# Designing a minibinder for a bacterial PTS sugar transporter subunit IIA

Target, PTS sugar transporter subunit IIA: MKLNEILVREACVVDMKARTKKEALRELSEVLAGSVKGLDGAGLLDMLLEREKLGTTAMGDGIAIPHARIEALERLLASFGRSRQGVDFDSVDGKPTHLFFLLVAPGREGSAHLLTLARLSRMLSSPEFRSKLLDVESNDDFFRVLEEEESRQ

Starting minibinder: SKKKKKKEIEKLGEEIKKELKERFDAVEDIVDDEEKEMFKELIKELIDLFEWRKKKYKKGKFEDAFDFVKELLKELLELFKNAKKKEKEEKEE

In silico complex, binder last:
Amino acid sequence: MKLNEILVREACVVDMKARTKKEALRELSEVLAGSVKGLDGAGLLDMLLEREKLGTTAMGDGIAIPHARIEALERLLASFGRSRQGVDFDSVDGKPTHLFFLLVAPGREGSAHLLTLARLSRMLSSPEFRSKLLDVESNDDFFRVLEEEESRQ
Amino acid sequence: SKKKKKKEIEKLGEEIKKELKERFDAVEDIVDDEEKEMFKELIKELIDLFEWRKKKYKKGKFEDAFDFVKELLKELLELFKNAKKKEKEEKEE
């Protein structure tokens, strides 16, 4: 399953305003919920915050993959966020987080959710891909960069 | 101390590979070809993620650096468990 198929184009935020972990999760949750009929943004934020209590999803190198399961959700959803200034997201390397991929799965979605998390983590291990994402100027620009990267995979 | 952490990371990697092999072997003959290939892919991606994390994060944040890998491992182990349980239940009905 390609990321392009699960990303909600209208919910991607190339100019995030958040400075803290809670603000970043709220910003991403609100935009996704505003773009997806029936998705409870406040409930999503709560689930994401509960997941972060188990350990930060900020993996270092300026990336985080916040994720949660929502029982009522019908399909796997994702969005992208980029912060030029960086967010204090308790990253494992102690540095600000600039690139966010939010992933929200149905309660029983096991294999697609897990594959997406693992593949996304591997794609983001590429310094070249991260550098291109840091330079995007619009949602359309983000999707162009993503499609090029997925073609190389 | 660095040698001790490196040894702990190597032990974790061997434990992950051993556990995943045992779980795959237990379901290989009871899942269909599509599900078999899905498990192979998940195993490969998880091992690759572990190796990337191992290579990048030597500097004293061992537990934090591998929390994500452990989370994905836990979920993959649940998928194996569910595949075995579902097949058993279908045969008993």

All structures and binding outcomes here are computed predictions, with no affinity measurements behind them.

## 1. What do E71A and E75L do to the starting design?

Prediction: The mutant is strongly disfavored by the calculation. In the binder's third helix, E71 forms a salt bridge with target R51 and a hydrogen bond to H67, while E75 pairs with target R69. Alanine and leucine can do neither, which may explain why no reliable pose emerges. The starting design stays.

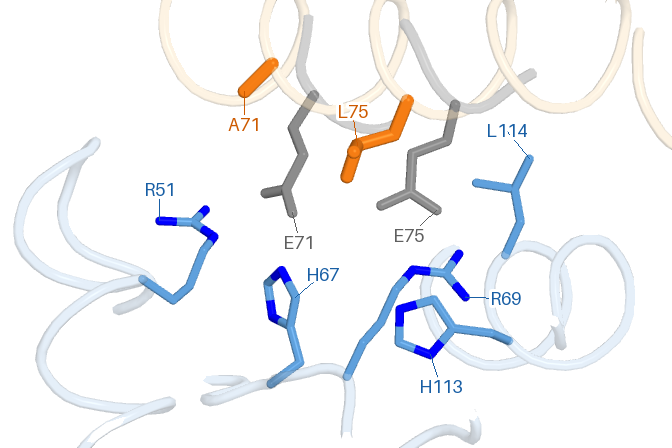
E71A and E75L, overlaid on the earlier pose near target R51, H67 and R69, with old side chains gray, new ones orange and target residues blue. Throughout, dashed lines are the polar contacts of just the one model drawn; only those that persist from model to model count as bonds in the text.

## 2. How does A65L fare?

Prediction: It is expected to hurt and is dropped. Binder A65, in the third helix, only grazes target V92. With leucine the binding pose becomes uncertain, so perhaps the larger side chain is awkward to accommodate.

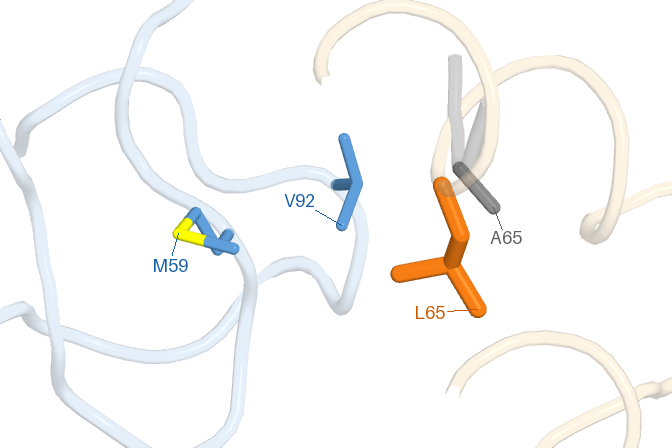
A65L near target M59 and V92.

## 3. What about K61Q?

Prediction: The replacement is neutral and is not kept. In a binder loop, lysine brushes target V92 and D93, and glutamine brushes D61 and D93. Binder E45 gains a salt bridge with target R119, but the loop's charge seems to matter little.

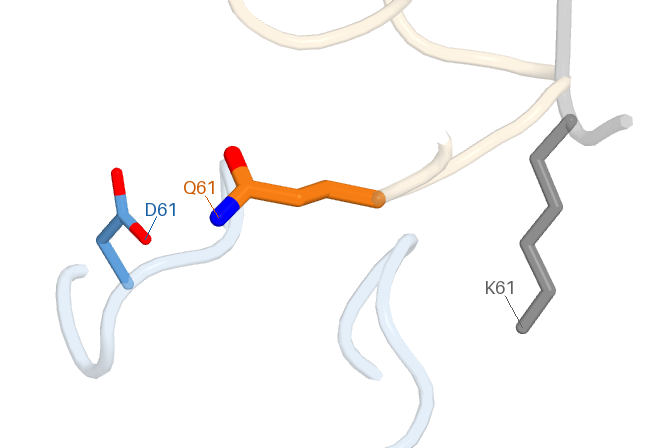
K61Q near target D61, with the old binder overlaid on the new pose.

## 4. What happens with K56R and F80M?

Prediction: The modelled interface is about as good as before, and neither is adopted. Arginine preserves the salt bridge from the binder's second helix to target D61 and adds packing, suggesting that either positive side chain serves. Binder position 80 has no lasting target contact either way.

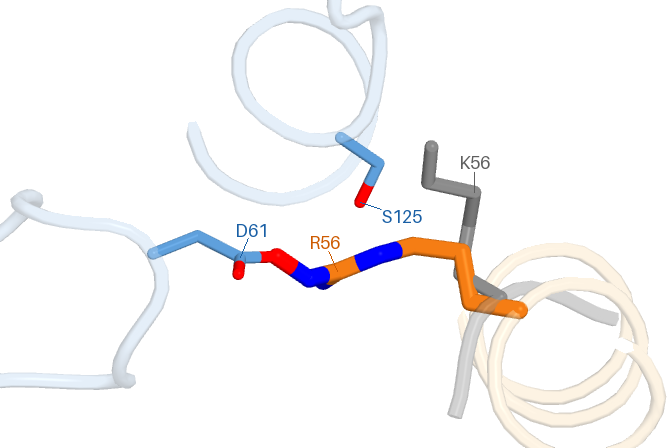
K56R near target D61 and S125, with the old binder overlaid on the new pose.

## 5. How do M38E, L42T and L79V fare together?

Prediction: The mutant is predicted to bind more tightly and becomes the best design so far. In the binder's second helix, M38 simply rested against target S111. E38 hydrogen-bonds to that serine's side chain and backbone and packs against A112. T42 also hydrogen-bonds to S111, while retaining leucine's contacts with target L114 and L115. In the third helix, the smaller V79 keeps target G110 but releases S111.

The pose shifts, bringing binder F39 onto target S111 and separating binder E71 from target R51. Polar partners plausibly suit the serine better than hydrocarbon alone, though no single replacement can take the credit.

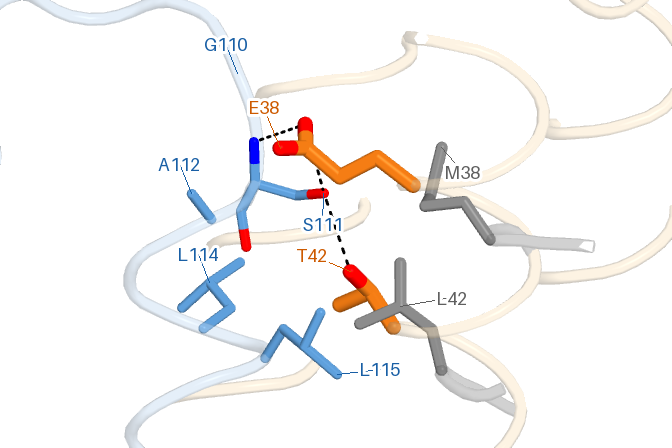
M38E and L42T beside target S111, A112, L114 and L115.

## 6. What does E71Y do?

Prediction: The modelled interface deteriorates, so E71 stays. That glutamate now only skims target R51 and L54, whereas tyrosine hydrogen-bonds to R51 and packs against R51 and H67. However, binder E75 loses a salt bridge with target R51, and binder F68 leaves target T57. These losses may outweigh the gain.

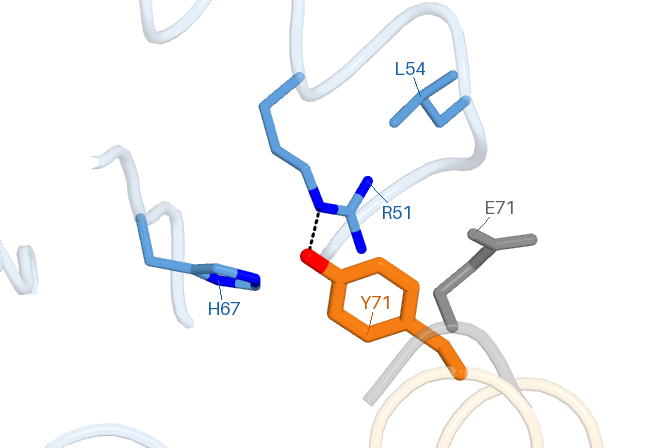
E71Y near target R51, L54 and H67.

## 7. What about L12A, A65L and E89A?

Prediction: The combination is deleterious and is set aside. Binder A65 has no stable target contact in this pose, but leucine reaches target M59. Neighboring binder D64 gains hydrogen bonds to target S91 and the D93 backbone, while approaching D93's like charge. Binder positions 12 and 89 stay off the interface. Repulsion or weaker packing within the binder could contribute.

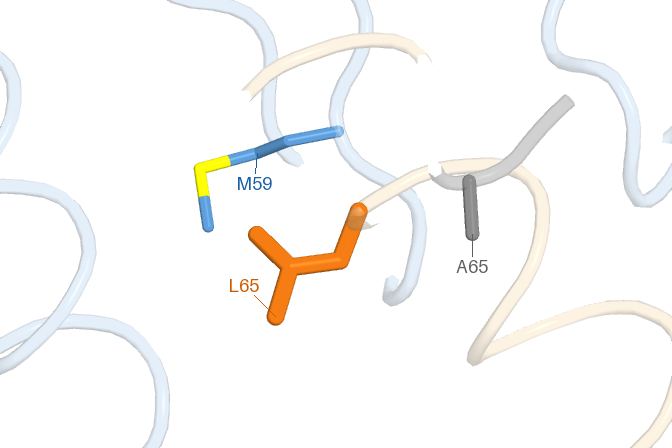
A65L beside target M59.

## 8. What follows from E38P, F39L and E71P?

Prediction: The mutant is predicted to bind more weakly and is not kept. Proline at binder position 38 loses glutamate's hydrogen bonds to target S111, and L39 makes only glancing contact with that serine. Binder P71 does pack against target R51 and L54. The weakened grip on S111 is a likely cause, although the prolines could also strain their helices.

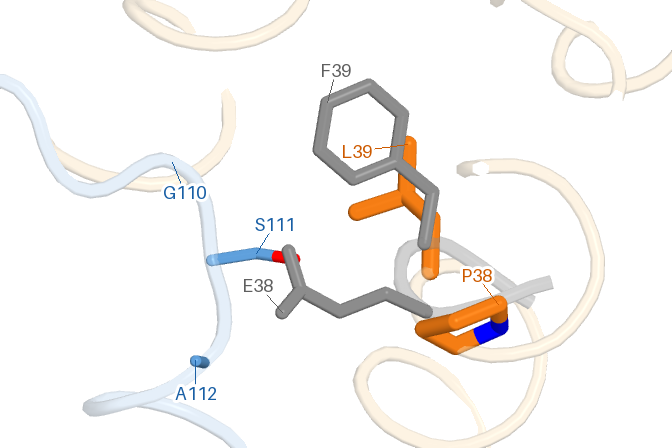
E38P and F39L near target G110, S111 and A112.

## 9. How does A65L fare alongside K36A?

Prediction: The pair is expected to hurt badly and is discarded. Binder position 36 makes no persistent target contact. L65 again meets target M59, and binder D64 hydrogen-bonds to target S91 and the V92 backbone, but binder E38 loses its bond to the target S111 backbone. Leucine may nudge the binder out of position, though the contacts do not explain so large a drop.

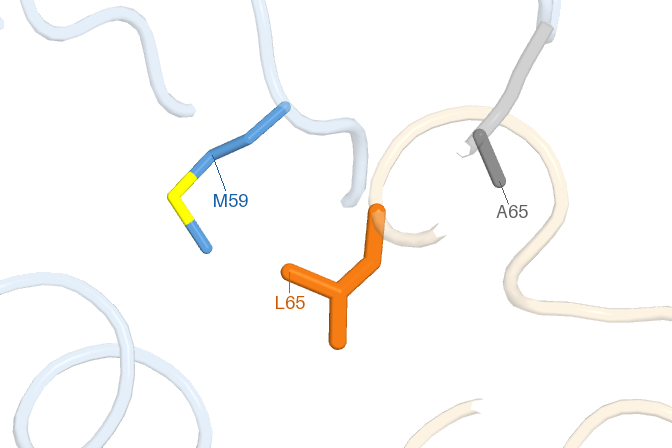
A65L next to target M59.

## 10. What does F39Y change?

Prediction: It is neutral, and F39 remains. Tyrosine in the binder's second helix keeps phenylalanine's packing against target S111 and extends it to G110. Either aromatic ring appears to fit, and the added hydroxyl finds no hydrogen bond on the target.

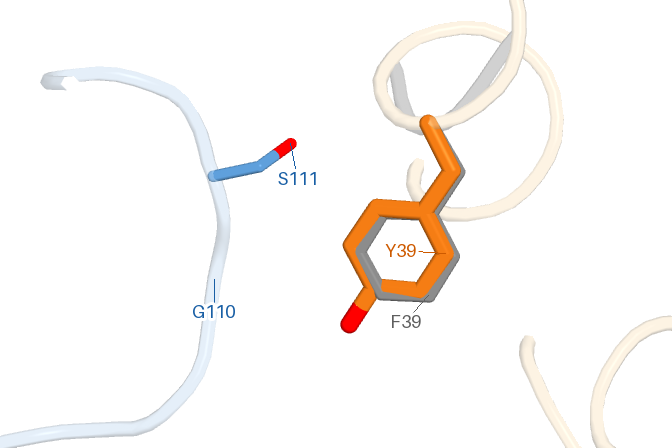
F39Y beside target G110 and S111.

## 11. What about E93Q?

Prediction: The calculation shows no real preference, so E93 stays. The binder's last residue has no regular target contact in either form. Binder R53 loses its hydrogen bond to the target M59 backbone, apparently at little cost.

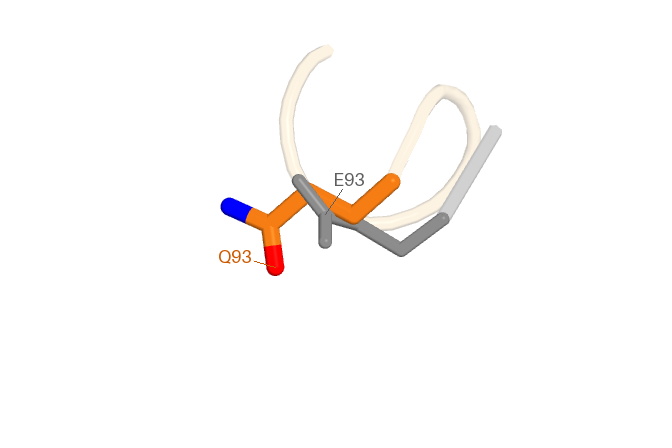
E93Q, with no target residue near enough to draw.

## 12. What happens with K59A and E71Y?

Prediction: The pair is disfavored by the calculation and is dropped. Binder loop position 59 stays clear of the target, while Y71 packs against target R51 and H67 without hydrogen bonding. Binder D48 reaches target R122, but binder E38 and R53 lose their bonds to the target backbone, and binder E41 leaves target L115. Those losses may tip the balance.

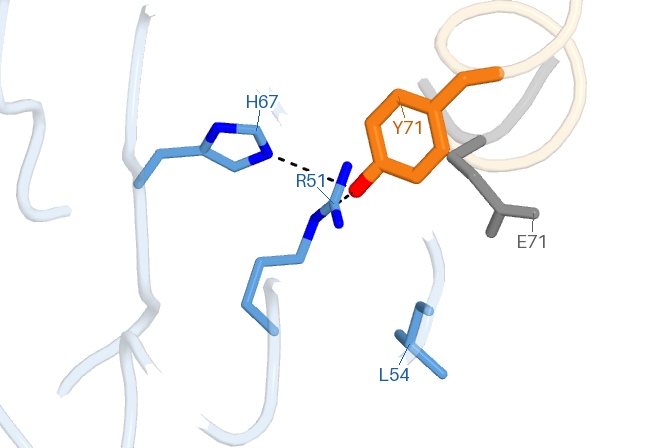
E71Y alongside target R51, L54 and H67.

## 13. What happens with E28K and E71Y?

Prediction: The modelled interface improves, and both replacements join the best design so far. Unlike glutamate, binder Y71 hydrogen-bonds to target R51 and H67 and packs against R51. Binder F68 trades target T57 and I65 for L117, binder L72 gains target A118, and binder R53 moves its hydrogen bond from target M59 to S121.

E71Y alone was disfavored, so E28K appears to make the difference. Yet this position in the binder's first helix has no steady target contact. The charge reversal may act indirectly, but the contacts do not show how.

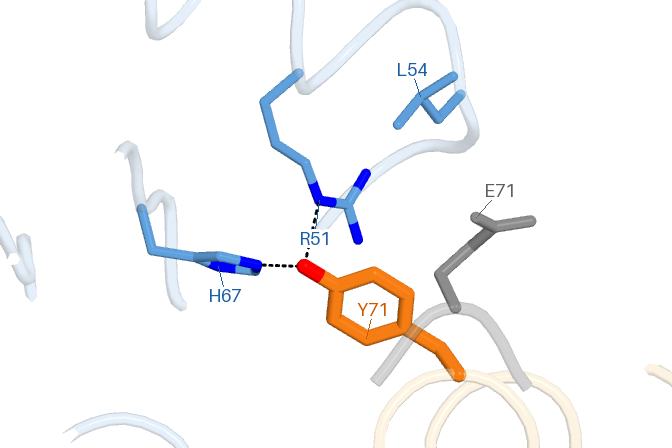
E71Y with target R51, L54 and H67.

## 14. How do E38Q, E41V and E75M fare?

Prediction: The mutant is predicted to bind far more weakly and is not adopted. Binder E38 was bonded to the target S111 backbone, E41 paired with target R119 and packed against L115, and E75 lay against target L114. No dependable pose remains. Removing these negative charges near an arginine-rich surface is a plausible cause, but their individual roles are unresolved.

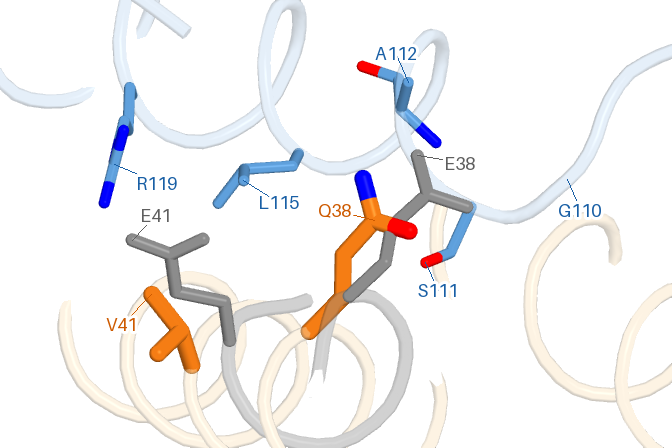
E38Q and E41V near target S111, A112, L115 and R119.

## 15. What about K61M, F68M and L72I?

Prediction: The combination is strongly deleterious and is discarded. Binder K61 has no lasting target contact, but F68 packs against target M59, L117 and S121, and L72 against target L117 and A118. The mutant cannot be placed with confidence. Flexible methionine and beta-branched isoleucine may fit this largely hydrophobic patch poorly despite being nonpolar themselves.

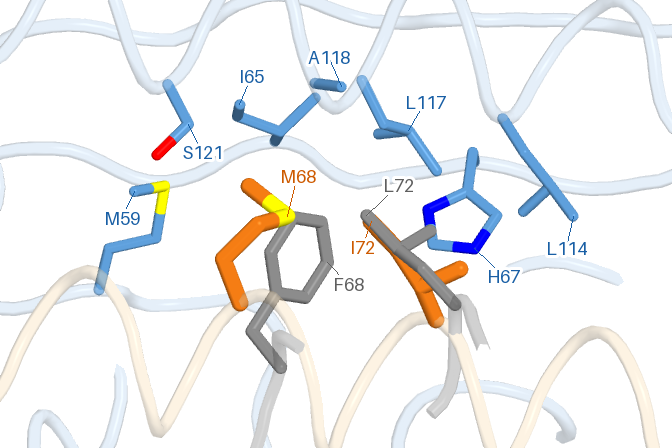
F68M and L72I near target M59, L117, A118 and S121.

## 16. What does L72P do?

Prediction: It is beneficial and is kept. Proline in the binder's third helix retains target L117 but gives up A118, which binder L46 now contacts. Binder R53 returns from target S121 to M59, packing against it and bonding to its backbone. Binder E45 loses its salt bridge with target R119, and binder Y71 its hydrogen bond to target R51. Proline usually disturbs helices, but here its compact ring may let the surrounding side chains settle more favorably.

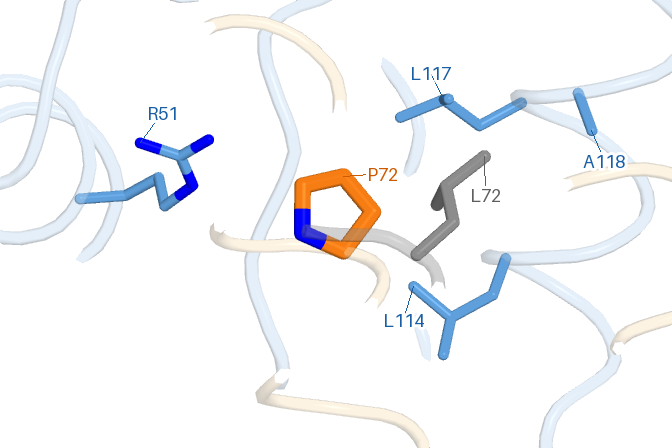
L72P near target L114, L117 and A118.

## The final design and what the target wants

The best design overall carries E28K, M38E, L42T, E71Y, L72P and L79V. It has a confidently modelled interface and is predicted to bind much more tightly than the starting design.

Final sequence: SKKKKKKEIEKLGEEIKKELKERFDAVKDIVDDEEKEEFKETIKELIDLFEWRKKKYKKGKFEDAFDFVKYPLKELLEVFKNAKKKEKEEKEE

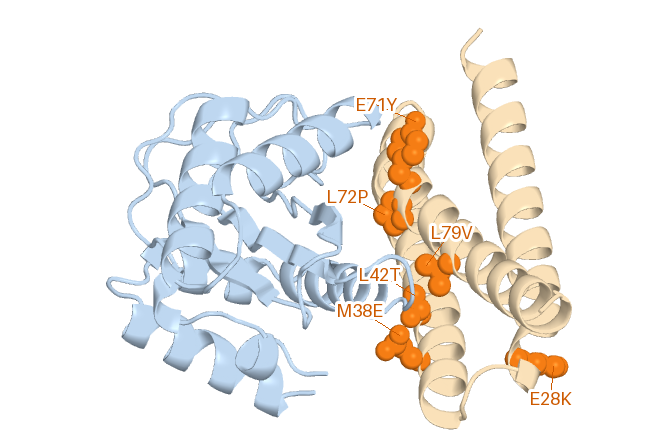
The final complex, with the target pale blue, the binder pale orange and the changed side chains as orange spheres.

The predictions favor hydrogen-bonding partners around target S111, supplied by binder E38 and T42, with either phenylalanine or tyrosine at binder position 39. Nonpolar side chains cover the neighboring surface: binder L46, L49, F68, P72, L76 and V79 meet target A118, S121, M59, L117, L114 and G110.

Complementary charges surround this patch. Binder E41, E45 and E75 pair with target R119, R122 and R69, while binder K56 and K86 pair with target D61 and E109. Arginine also appears acceptable at binder position 56. Tyrosine at binder position 71 covers target R51 and L54, but is favored only in the company of K28.

The calculations argue against leucine at binder position 65, against stripping several interface glutamates at once, and against combinations that disturb the S111 hydrogen bonds or replace F68. They also caution against judging a replacement by its own new contacts, since what its neighbors gain or lose may matter as much.